The target is the bacterial ribosome assembly RNA-binding protein YhbY, which may be shown here as a single domain.

Target sequence: MLTPKQRKYLEKEAHEMTPTAFIGKNGLTATVVHAVVENIDKNELIKVKIQKDAPVDKREAAQKIAEASGAEIVRIIGGTIILFKPLKENSRFPLP

The binder is a 63-residue minibinder.

Starting design: SIAEELQQMIEFLEQIVMALLNMRPSGSEEGREERRRLIRILLKIIEALQRIKEEVERRERNQ

Predicted structure:
């Protein structure tokens, strides 16, 4: 559970990032889930882009990938989901 | 073919991953973590099968 201050910090850190996972016309698939899980475990803070033609509810998709990966939802804005899952030790994103 | 059988198994495992994802979350954190662990295990198995299928396909093209 992220506080408002922690959320603001993570949004700032994510500002320059490009998406590393994409939800496209086929919606939320095992391939997409795999990409999210692999990227969040490696990078702690990621952006997932929902393509314009994706047949998904943004909030529902965000909740499913967050639950599957054990990540927190930092923000959903436009077609972008920002997810955060810190490493247990030596996190690159020490929360305020 | 062996490659086709591998693809069928991959698709079956992908269906299981999506079924787990769409299940109602457990009320306990232990249950939710167990599901996450199972999903991760299945994804690793799928990745391994995909690599094996790609090698089989490569060898079939070279025969």
């Amino acid at each position: 559970m992220l506080t408002p201050k922690q959320r603001k910090y993570l949004e700032k850190e994510a500002h320059e990032m490009t998406p590393t996972a994409f939800i496209g016309k086929n919606g939320l698939t095992a391939t997409v889930v795999h990409a999210v899980v692999e990227n969040i475990d490696k990078n702690e803070l990621i952006k997932v882009k929902i393509q314009k033609d994706a047949p998904v509810d943004k909030r529902e998709a965000a909740q499913k990938i967050a639950e599957a990966s054990g990540a927190e939802i930092v923000r959903i804005i436009g077609g972008t989901i920002i997810l955060f899952k810190p490493l247990k030790e030596n996190s690159r994103f020490p929360l305020p | 073919s062996i490659a086709e059988e591998l693809q069928q198994m991959i698709e079956f495992l992908e269906q299981i991953v999506m079924a787990l994802l769409n299940m109602r979350p457990s009320g306990s954190e232990e249950g939710r973590e167990e599901r996450r662990r199972l999903i991760r295990i299945l994804l690793k198995i799928i990745e391994a099968l995909q690599r094996i299928k790609e090698e089989v396909e490569r060898r079939e093209r070279n025969q």

Every structure and outcome below is computed by a prediction model, and none has been tested by experiment.

Two binder helices lie against the target. On helix 1, Glu14, Val17 and Met18 sit around target Ala30, Leu21 reaches target Leu28 and Lys64, and Asn22 hydrogen-bonds to Lys64. On helix 2, Arg32, Arg35 and Arg36 gather at target Glu67. Arg40 pairs with target Asp41, while Leu43 and Glu47 pack against target His34. This is the first incumbent. All mutations are in the binder.

### Design 1: R36L, R40Y

Arg36 forms a salt bridge with target Glu67, hydrogen-bonds to its backbone, and packs along Ala68 and Gly70. Arg40 packs on target Val37, pairs with Asp41 and hydrogen-bonds to the backbone of Ser69, though it also sits near the like-charged Lys85.

The double mutation is predicted to be strongly deleterious, so the incumbent stays. The model finds no reliable placement for this binder. Losing two positive charges beside acidic target residues is a likely cause, but the pair cannot be separated.

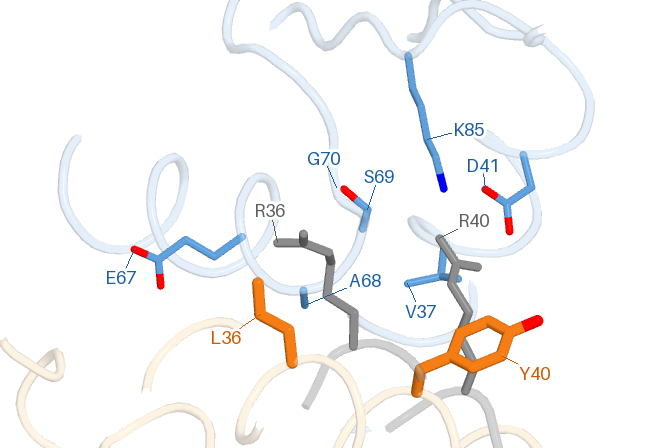
R36L and R40Y in close-up, with the old side chains gray, the new ones orange, and target residues including Asp41, Glu67 and Ser69 blue. These views use one predicted model apiece and draw its polar contacts as dashes; the description keeps to bonds found in a majority of the models.

### Design 2: N22Q, R32K

Asn22 hydrogen-bonds to target Lys64, and Arg32 packs on target Glu67.

Together these mutations are predicted to diminish binding, and the incumbent is kept. Gln22 retains the hydrogen bond, but Lys32 has only slight contact with Glu67, and the unchanged Leu21 loses its packing on target Leu28 and Lys64. The weaker packing may explain the result; which mutation causes it is unclear.

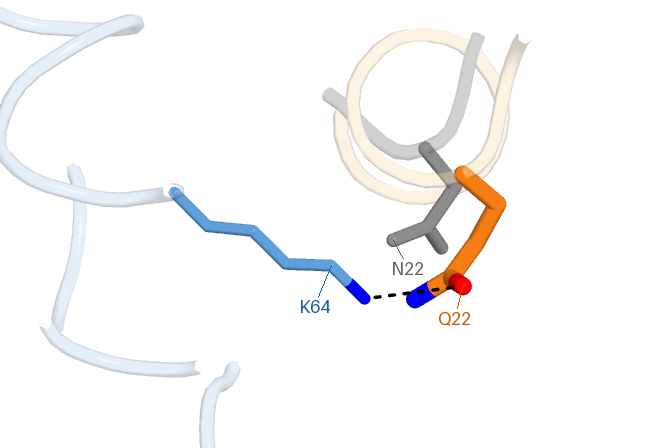
N22Q beside target Lys64.

### Design 3: R36M

This tests Arg36 alone, with its salt bridge, backbone hydrogen bond and packing around target Glu67, Ala68 and Gly70.

The prediction is much worse binding; the incumbent does not change. Met36 still packs on all three target residues, but the polar contacts are gone, and Arg32 no longer packs on Glu67. An apolar side chain is probably a poor neighbor for the acidic Glu67.

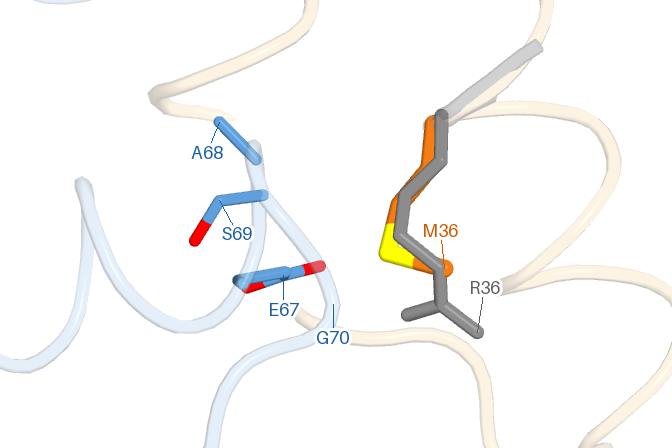
R36M near target Glu67, Ala68, Ser69 and Gly70.

### Design 4: E14D, L21M, R35S, L43I

Glu14 packs on target Ala30, Leu21 on Leu28 and Lys64, and Leu43 on His34. Arg35 forms a salt bridge with target Glu67.

As a set, the four are predicted to be highly deleterious, and none is carried forward. No dependable interface emerges, so there are no new contacts to interpret. R35S removes a charge that faces Glu67, which may contribute, but the blame cannot be divided.

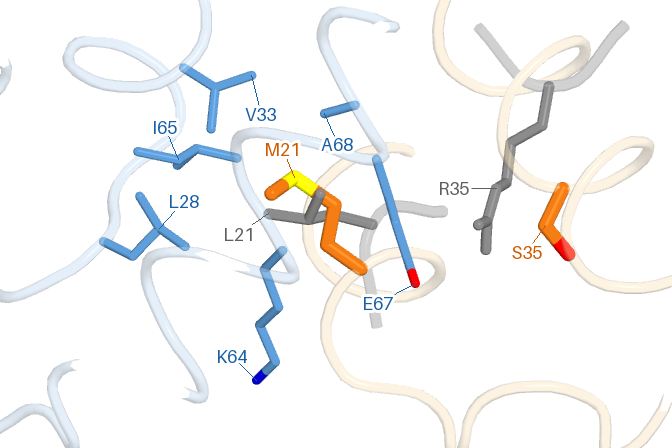
L21M and R35S, with target residues including Leu28, Lys64 and Glu67.

### Design 5: N22L

Asn22 offers a polar side chain to target Lys64 and hydrogen-bonds to it.

Leucine here is predicted to bind far worse, leaving the incumbent in place. The whole binder shifts: Leu22 packs on target Glu67 and Ala68, while Met18 and Leu21 move from Leu28 to Val33. Leucine cannot replace the hydrogen bond to Lys64, which probably matters more than the apolar contacts gained.

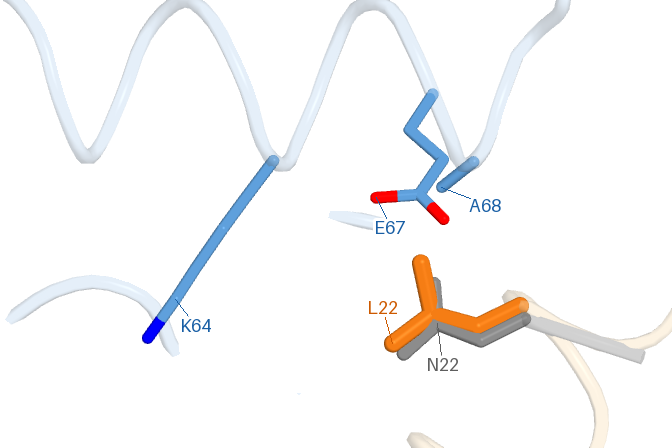
N22L, with the old binder laid onto the new pose, near target Lys64, Glu67 and Ala68.

### Design 6: R32S, R40F

Arg32 packs on target Glu67. Arg40 packs on Val37, pairs with Asp41 and hydrogen-bonds to the backbone of Ser69.

Binding is predicted to be worse with both mutations, and the incumbent holds. Ser32 and Phe40 make only marginal contact with the target, and Arg36 loses its salt bridge with Glu67. The loss of positive charge near Glu67 and Asp41 is a reasonable explanation, though the two mutations remain entangled.

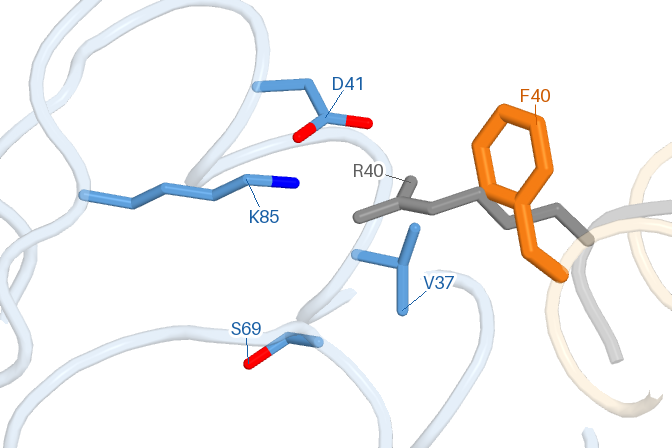
R40F near target Val37, Asp41, Ser69 and Lys85.

### Design 7: R36G

Arg36 is again the only change, and glycine removes its entire side chain from target Glu67, Ala68 and Gly70.

R36G is predicted to be beneficial and becomes part of the new incumbent. Gly36 hardly meets the target, but Ile39 now packs on target Ala68, and Arg40 hydrogen-bonds to the backbones of Glu67 and Ala68. In exchange, Arg40 gives up its salt bridge with Asp41, and some helix 1 packing disappears. The small glycine may leave room for these neighbors to settle closer.

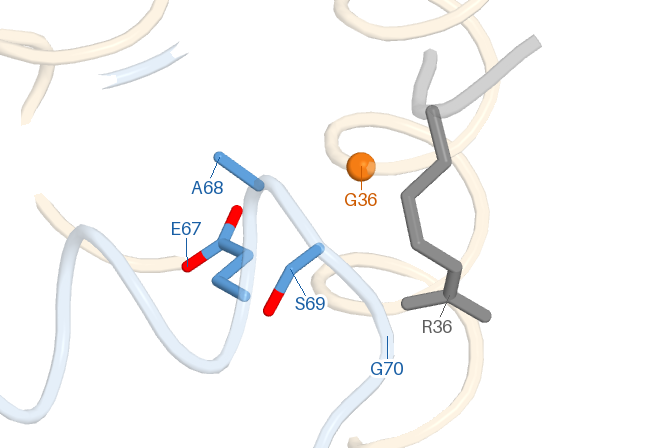
R36G near target Glu67, Ala68, Ser69 and Gly70.

### Design 8: R32Y, L43A

In the new incumbent, Arg32 packs on target Glu67, and Leu43 packs on His34 and Val37.

The pair is predicted to be severely deleterious; the R36G design remains the incumbent. The model cannot settle the binder on the target. Alanine is probably too small to fill Leu43's place, but R32Y also removes a charge, and neither is tested alone.

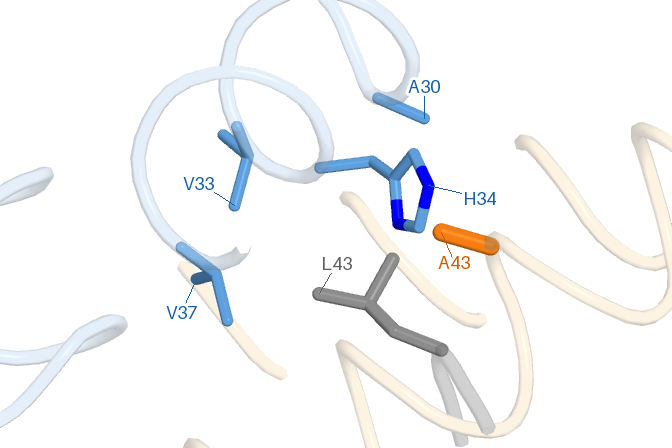
L43A near target Ala30, Val33, His34 and Val37.

### Design 9: L21P, R32S, R35E, E47Q

Leu21 packs on target Leu28 and Lys64, Arg32 packs on Glu67, and Arg35 pairs with Glu67. Glu47 packs on target His34, close to the like-charged Glu38.

This combination is predicted to bind far worse, and the incumbent survives. No trustworthy arrangement at the interface is found. Proline within helix 1 likely disturbs the helix, although the other mutations may also contribute.

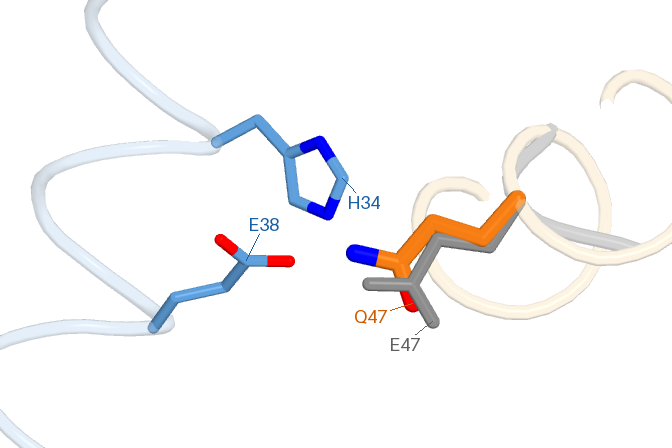
E47Q, laid onto the earlier design's pose, near target His34 and Glu38.

### Design 10: R32N, R40L

Arg32 packs on target Glu67. Arg40 now packs on Val37 and Ser69 and hydrogen-bonds to the backbones of Glu67 and Ala68.

A large loss of binding is predicted, so both arginines stay. The modelled complex is too uncertain to yield contacts. Leu40 cannot make Arg40's hydrogen bonds, a likely cost, but R32N may share responsibility.

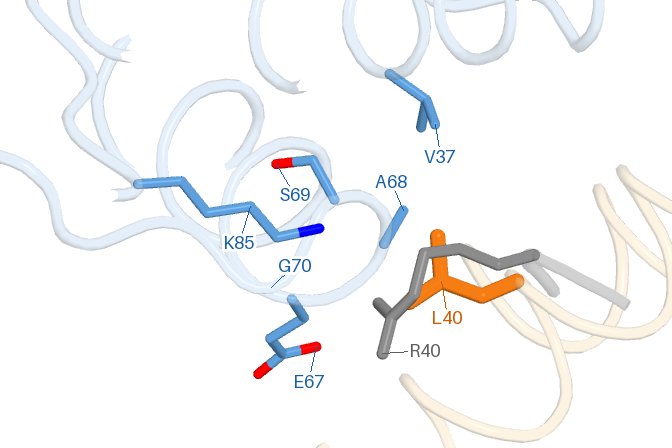
R40L, with target residues including Val37, Glu67, Ala68 and Ser69.

### Design 11: R35E, I39G, L43F, E47K

Arg35 pairs with target Glu67, Ile39 packs on Ala68, and Leu43 packs on His34 and Val37. Glu47 packs on target His34 near Glu38.

The four together are predicted to be strongly deleterious; the incumbent is untouched. Again, no firm binding arrangement appears. R35E sets a negative charge against Glu67, a plausible source of repulsion, but the set does not isolate it.

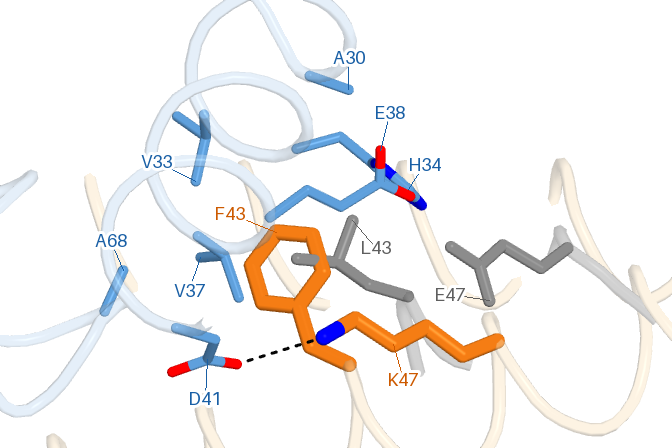
L43F and E47K, with target residues including Val33, His34, Val37 and Glu38.

### Design 12: M18F, R32K, I39V, E47D

Met18 packs on target Thr29 and Ala30, Arg32 on Glu67, Ile39 on Ala68, and Glu47 on His34.

The set is predicted to diminish binding greatly, and nothing is adopted. Lys32 and Asp47 keep their packing, whereas Phe18 and Val39 make only faint contact with the target. Val17 gains Ala30, but Leu21 loses Lys64. Weaker apolar packing at positions 18 and 39 is the likeliest reason, with their shares unknown.

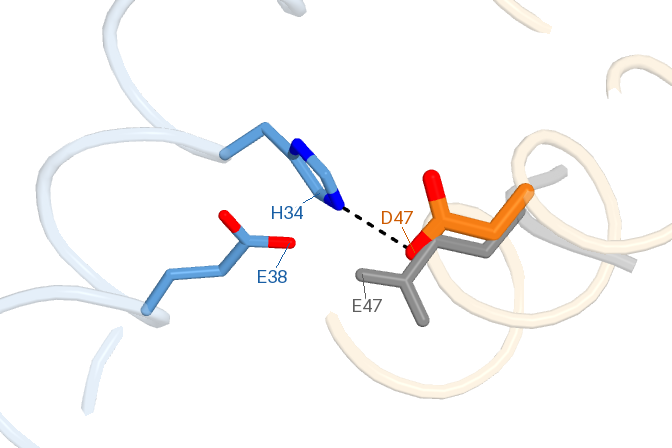
E47D near target His34 and Glu38.

### Design 13: M18F, N22Q

Met18 packs on target Thr29 and Ala30; Asn22 hydrogen-bonds to Lys64.

Predicted binding is much worse, and the incumbent continues. Phe18 only grazes target Leu28, and Gln22 loses its hydrogen bond. Leu21 makes a backbone hydrogen bond to Lys64 and packs on Val33, while Glu47 loses His34. The bulkier phenylalanine may fit poorly where methionine packed, but N22Q is also involved.

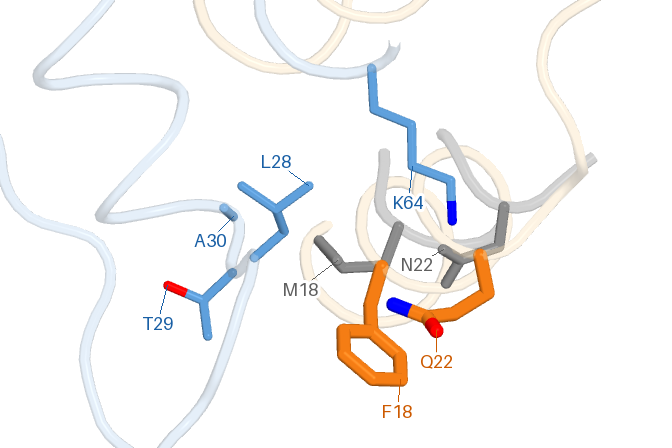
M18F and N22Q near target Leu28, Thr29, Ala30 and Lys64.

### Design 14: R35K

Arg35 forms a salt bridge with target Glu67, and lysine preserves its positive charge.

Even so, the mutation is predicted to be deleterious, and Arg35 stays. Lys35 keeps the salt bridge and adds packing on Glu67. Elsewhere, Arg40 exchanges its hydrogen bonds to the Glu67 and Ala68 backbones for one to the Ser69 backbone and a salt bridge with Asp41, and Glu47 no longer packs on His34. These mixed changes do not clearly explain the result.

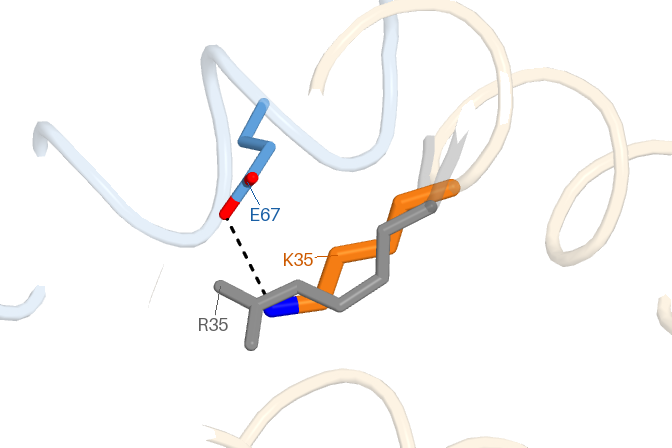
R35K beside target Glu67.

### Design 15: N22Q

Now Asn22, with its hydrogen bond to target Lys64, is changed alone.

N22Q is predicted to bind worse, so asparagine remains in the incumbent. Gln22 has little contact with Lys64. Leu21 forms a backbone hydrogen bond to Lys64 and packs on Val33, but its packing on Leu28 and Lys64 is lost. The longer side chain probably suits this spot less well, despite having the same amide group.

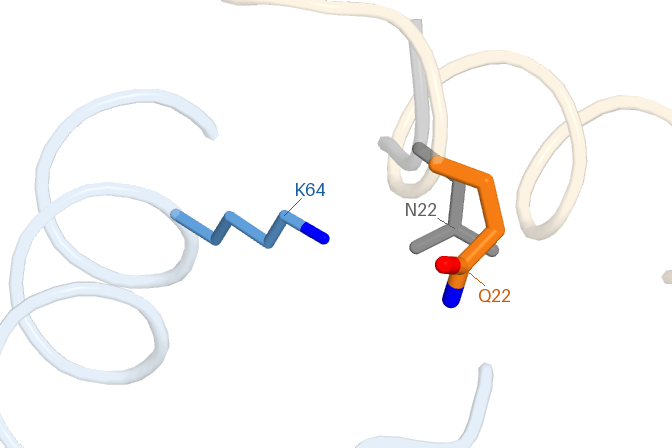
N22Q beside target Lys64.

### Design 16: R40S

Arg40 packs on target Val37 and Ser69 and hydrogen-bonds to the backbones of Glu67 and Ala68, with Lys85 nearby.

This single mutation is predicted to be very deleterious, and the incumbent keeps Arg40. Ser40 touches only Ala68, and lightly, while Arg32 loses its packing on Glu67. Serine is likely too short to replace arginine's reach, even though it relieves the like charge near Lys85.

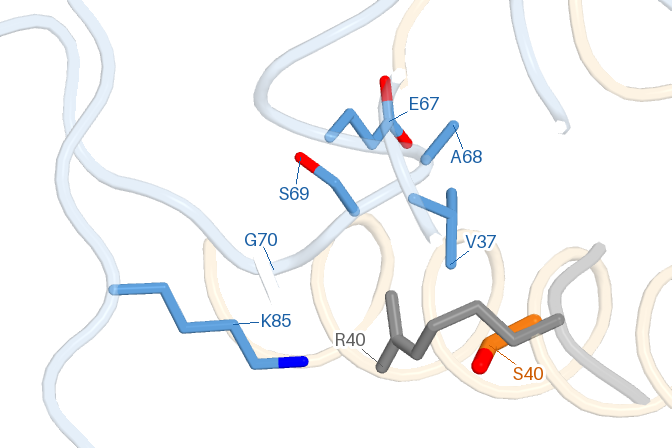
R40S, with target residues including Val37, Glu67, Ala68 and Ser69.

### Design 17: L21V, L43F

Leu21 packs on target Leu28 and Lys64, and Leu43 packs on His34 and Val37.

The pair is predicted to boost binding; both mutations join R36G in the new incumbent. Val21 packs on Val33 and Lys64, and Phe43 on Val33 and His34. Met18 regains Leu28, and Ser26 hydrogen-bonds to Glu67 through both backbone and side chain, although Arg40 loses its backbone hydrogen bonds. Shared apolar packing around Val33 may help, but the two contributions are not separated.

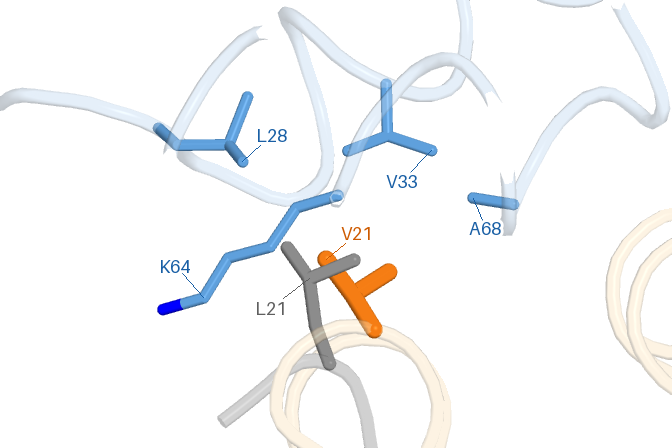
L21V near target Leu28, Val33, Lys64 and Ala68.

### Design 18: Q8R, R35I, G36R, A48R

Gln8 and Ala48 have no lasting target contact. Arg35 packs on and pairs with target Glu67, while Gly36 only brushes Glu67 and Ala68. G36R restores the original arginine.

Together they are predicted to be beneficial, and all four enter the incumbent alongside L21V and L43F. Arg36 again forms a salt bridge with Glu67 and hydrogen-bonds to its backbone, and it packs on Gly70. Ile35, Arg8 and Arg48 have no lasting target contact. Pro25 gains packing on Glu67 as Ser26 loses its hydrogen bonds. Arg36's recovered charge pairing may compensate for losing Arg35's, but the gain belongs to the set.

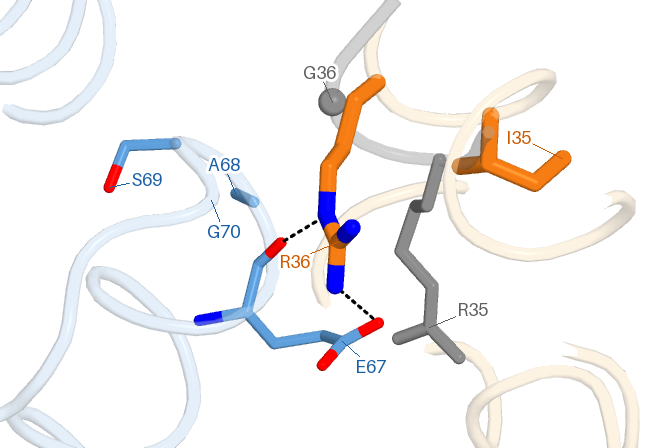
G36R and R35I near target Glu67, Ala68, Ser69 and Gly70.

### Design 19: V21Q

Val21 packs on target Val33 and Lys64.

Glutamine is predicted to bind far worse, and the incumbent stands. The model no longer places the binder with any certainty. A polar side chain is probably a poor substitute for valine against Val33.

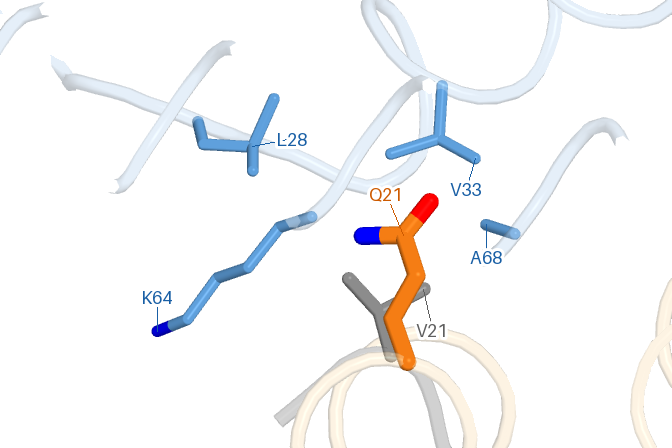
V21Q, laid onto the earlier design's pose, near target Leu28, Val33, Lys64 and Ala68.

### The best design

Design 18 is the overall best and is predicted to bind far better than the start. It differs from the starting design by Q8R, L21V, R35I, L43F and A48R; position 36 is arginine once more.

Final sequence: SIAEELQRMIEFLEQIVMALVNMRPSGSEEGREEIRRLIRILFKIIERLQRIKEEVERRERNQ

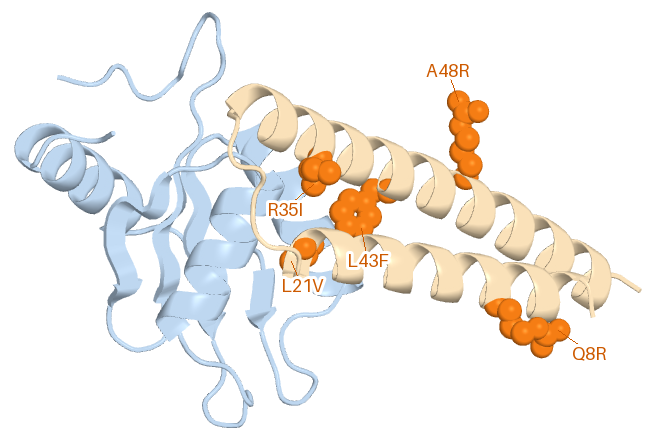
The whole final complex, with the target pale blue, the binder pale orange, and side chains that differ from the start shown as orange spheres.

### What this target wants from a binder

The predictions favor an apolar patch flanked by well-placed polar contacts. On binder helix 1, Met18 and Val21 cover target Leu28, Ala30 and Val33. Phenylalanine at 18 appears only in losing combinations, while glutamine at 21 fails alone. Asn22 suits target Lys64; both leucine and the longer glutamine are predicted to be worse.

On helix 2, arginine at 40 is the clearest requirement: serine alone is strongly unfavorable, and tyrosine, phenylalanine and leucine all lose in combinations. Arg32 also looks worth keeping beside target Glu67, though its replacements were never tested alone. Position 36 depends on context: glycine helps in one background, arginine returns in a favorable set, and methionine alone is poor.

Ile39 packs on target Ala68, and Phe43 on Val33 and His34. Phe43 belongs to one losing set as well as the winning pair, so its own effect is uncertain. Glu47 stays near His34 in the best design, but its replacements were tested only in combinations. Arg35 is not indispensable once Arg36 is present, yet lysine there was unfavorable in the earlier background.

The predictions advise against polar side chains facing Val33, apolar ones replacing Asn22 or Arg40, and, more tentatively, negative charge near Glu67 or proline within helix 1.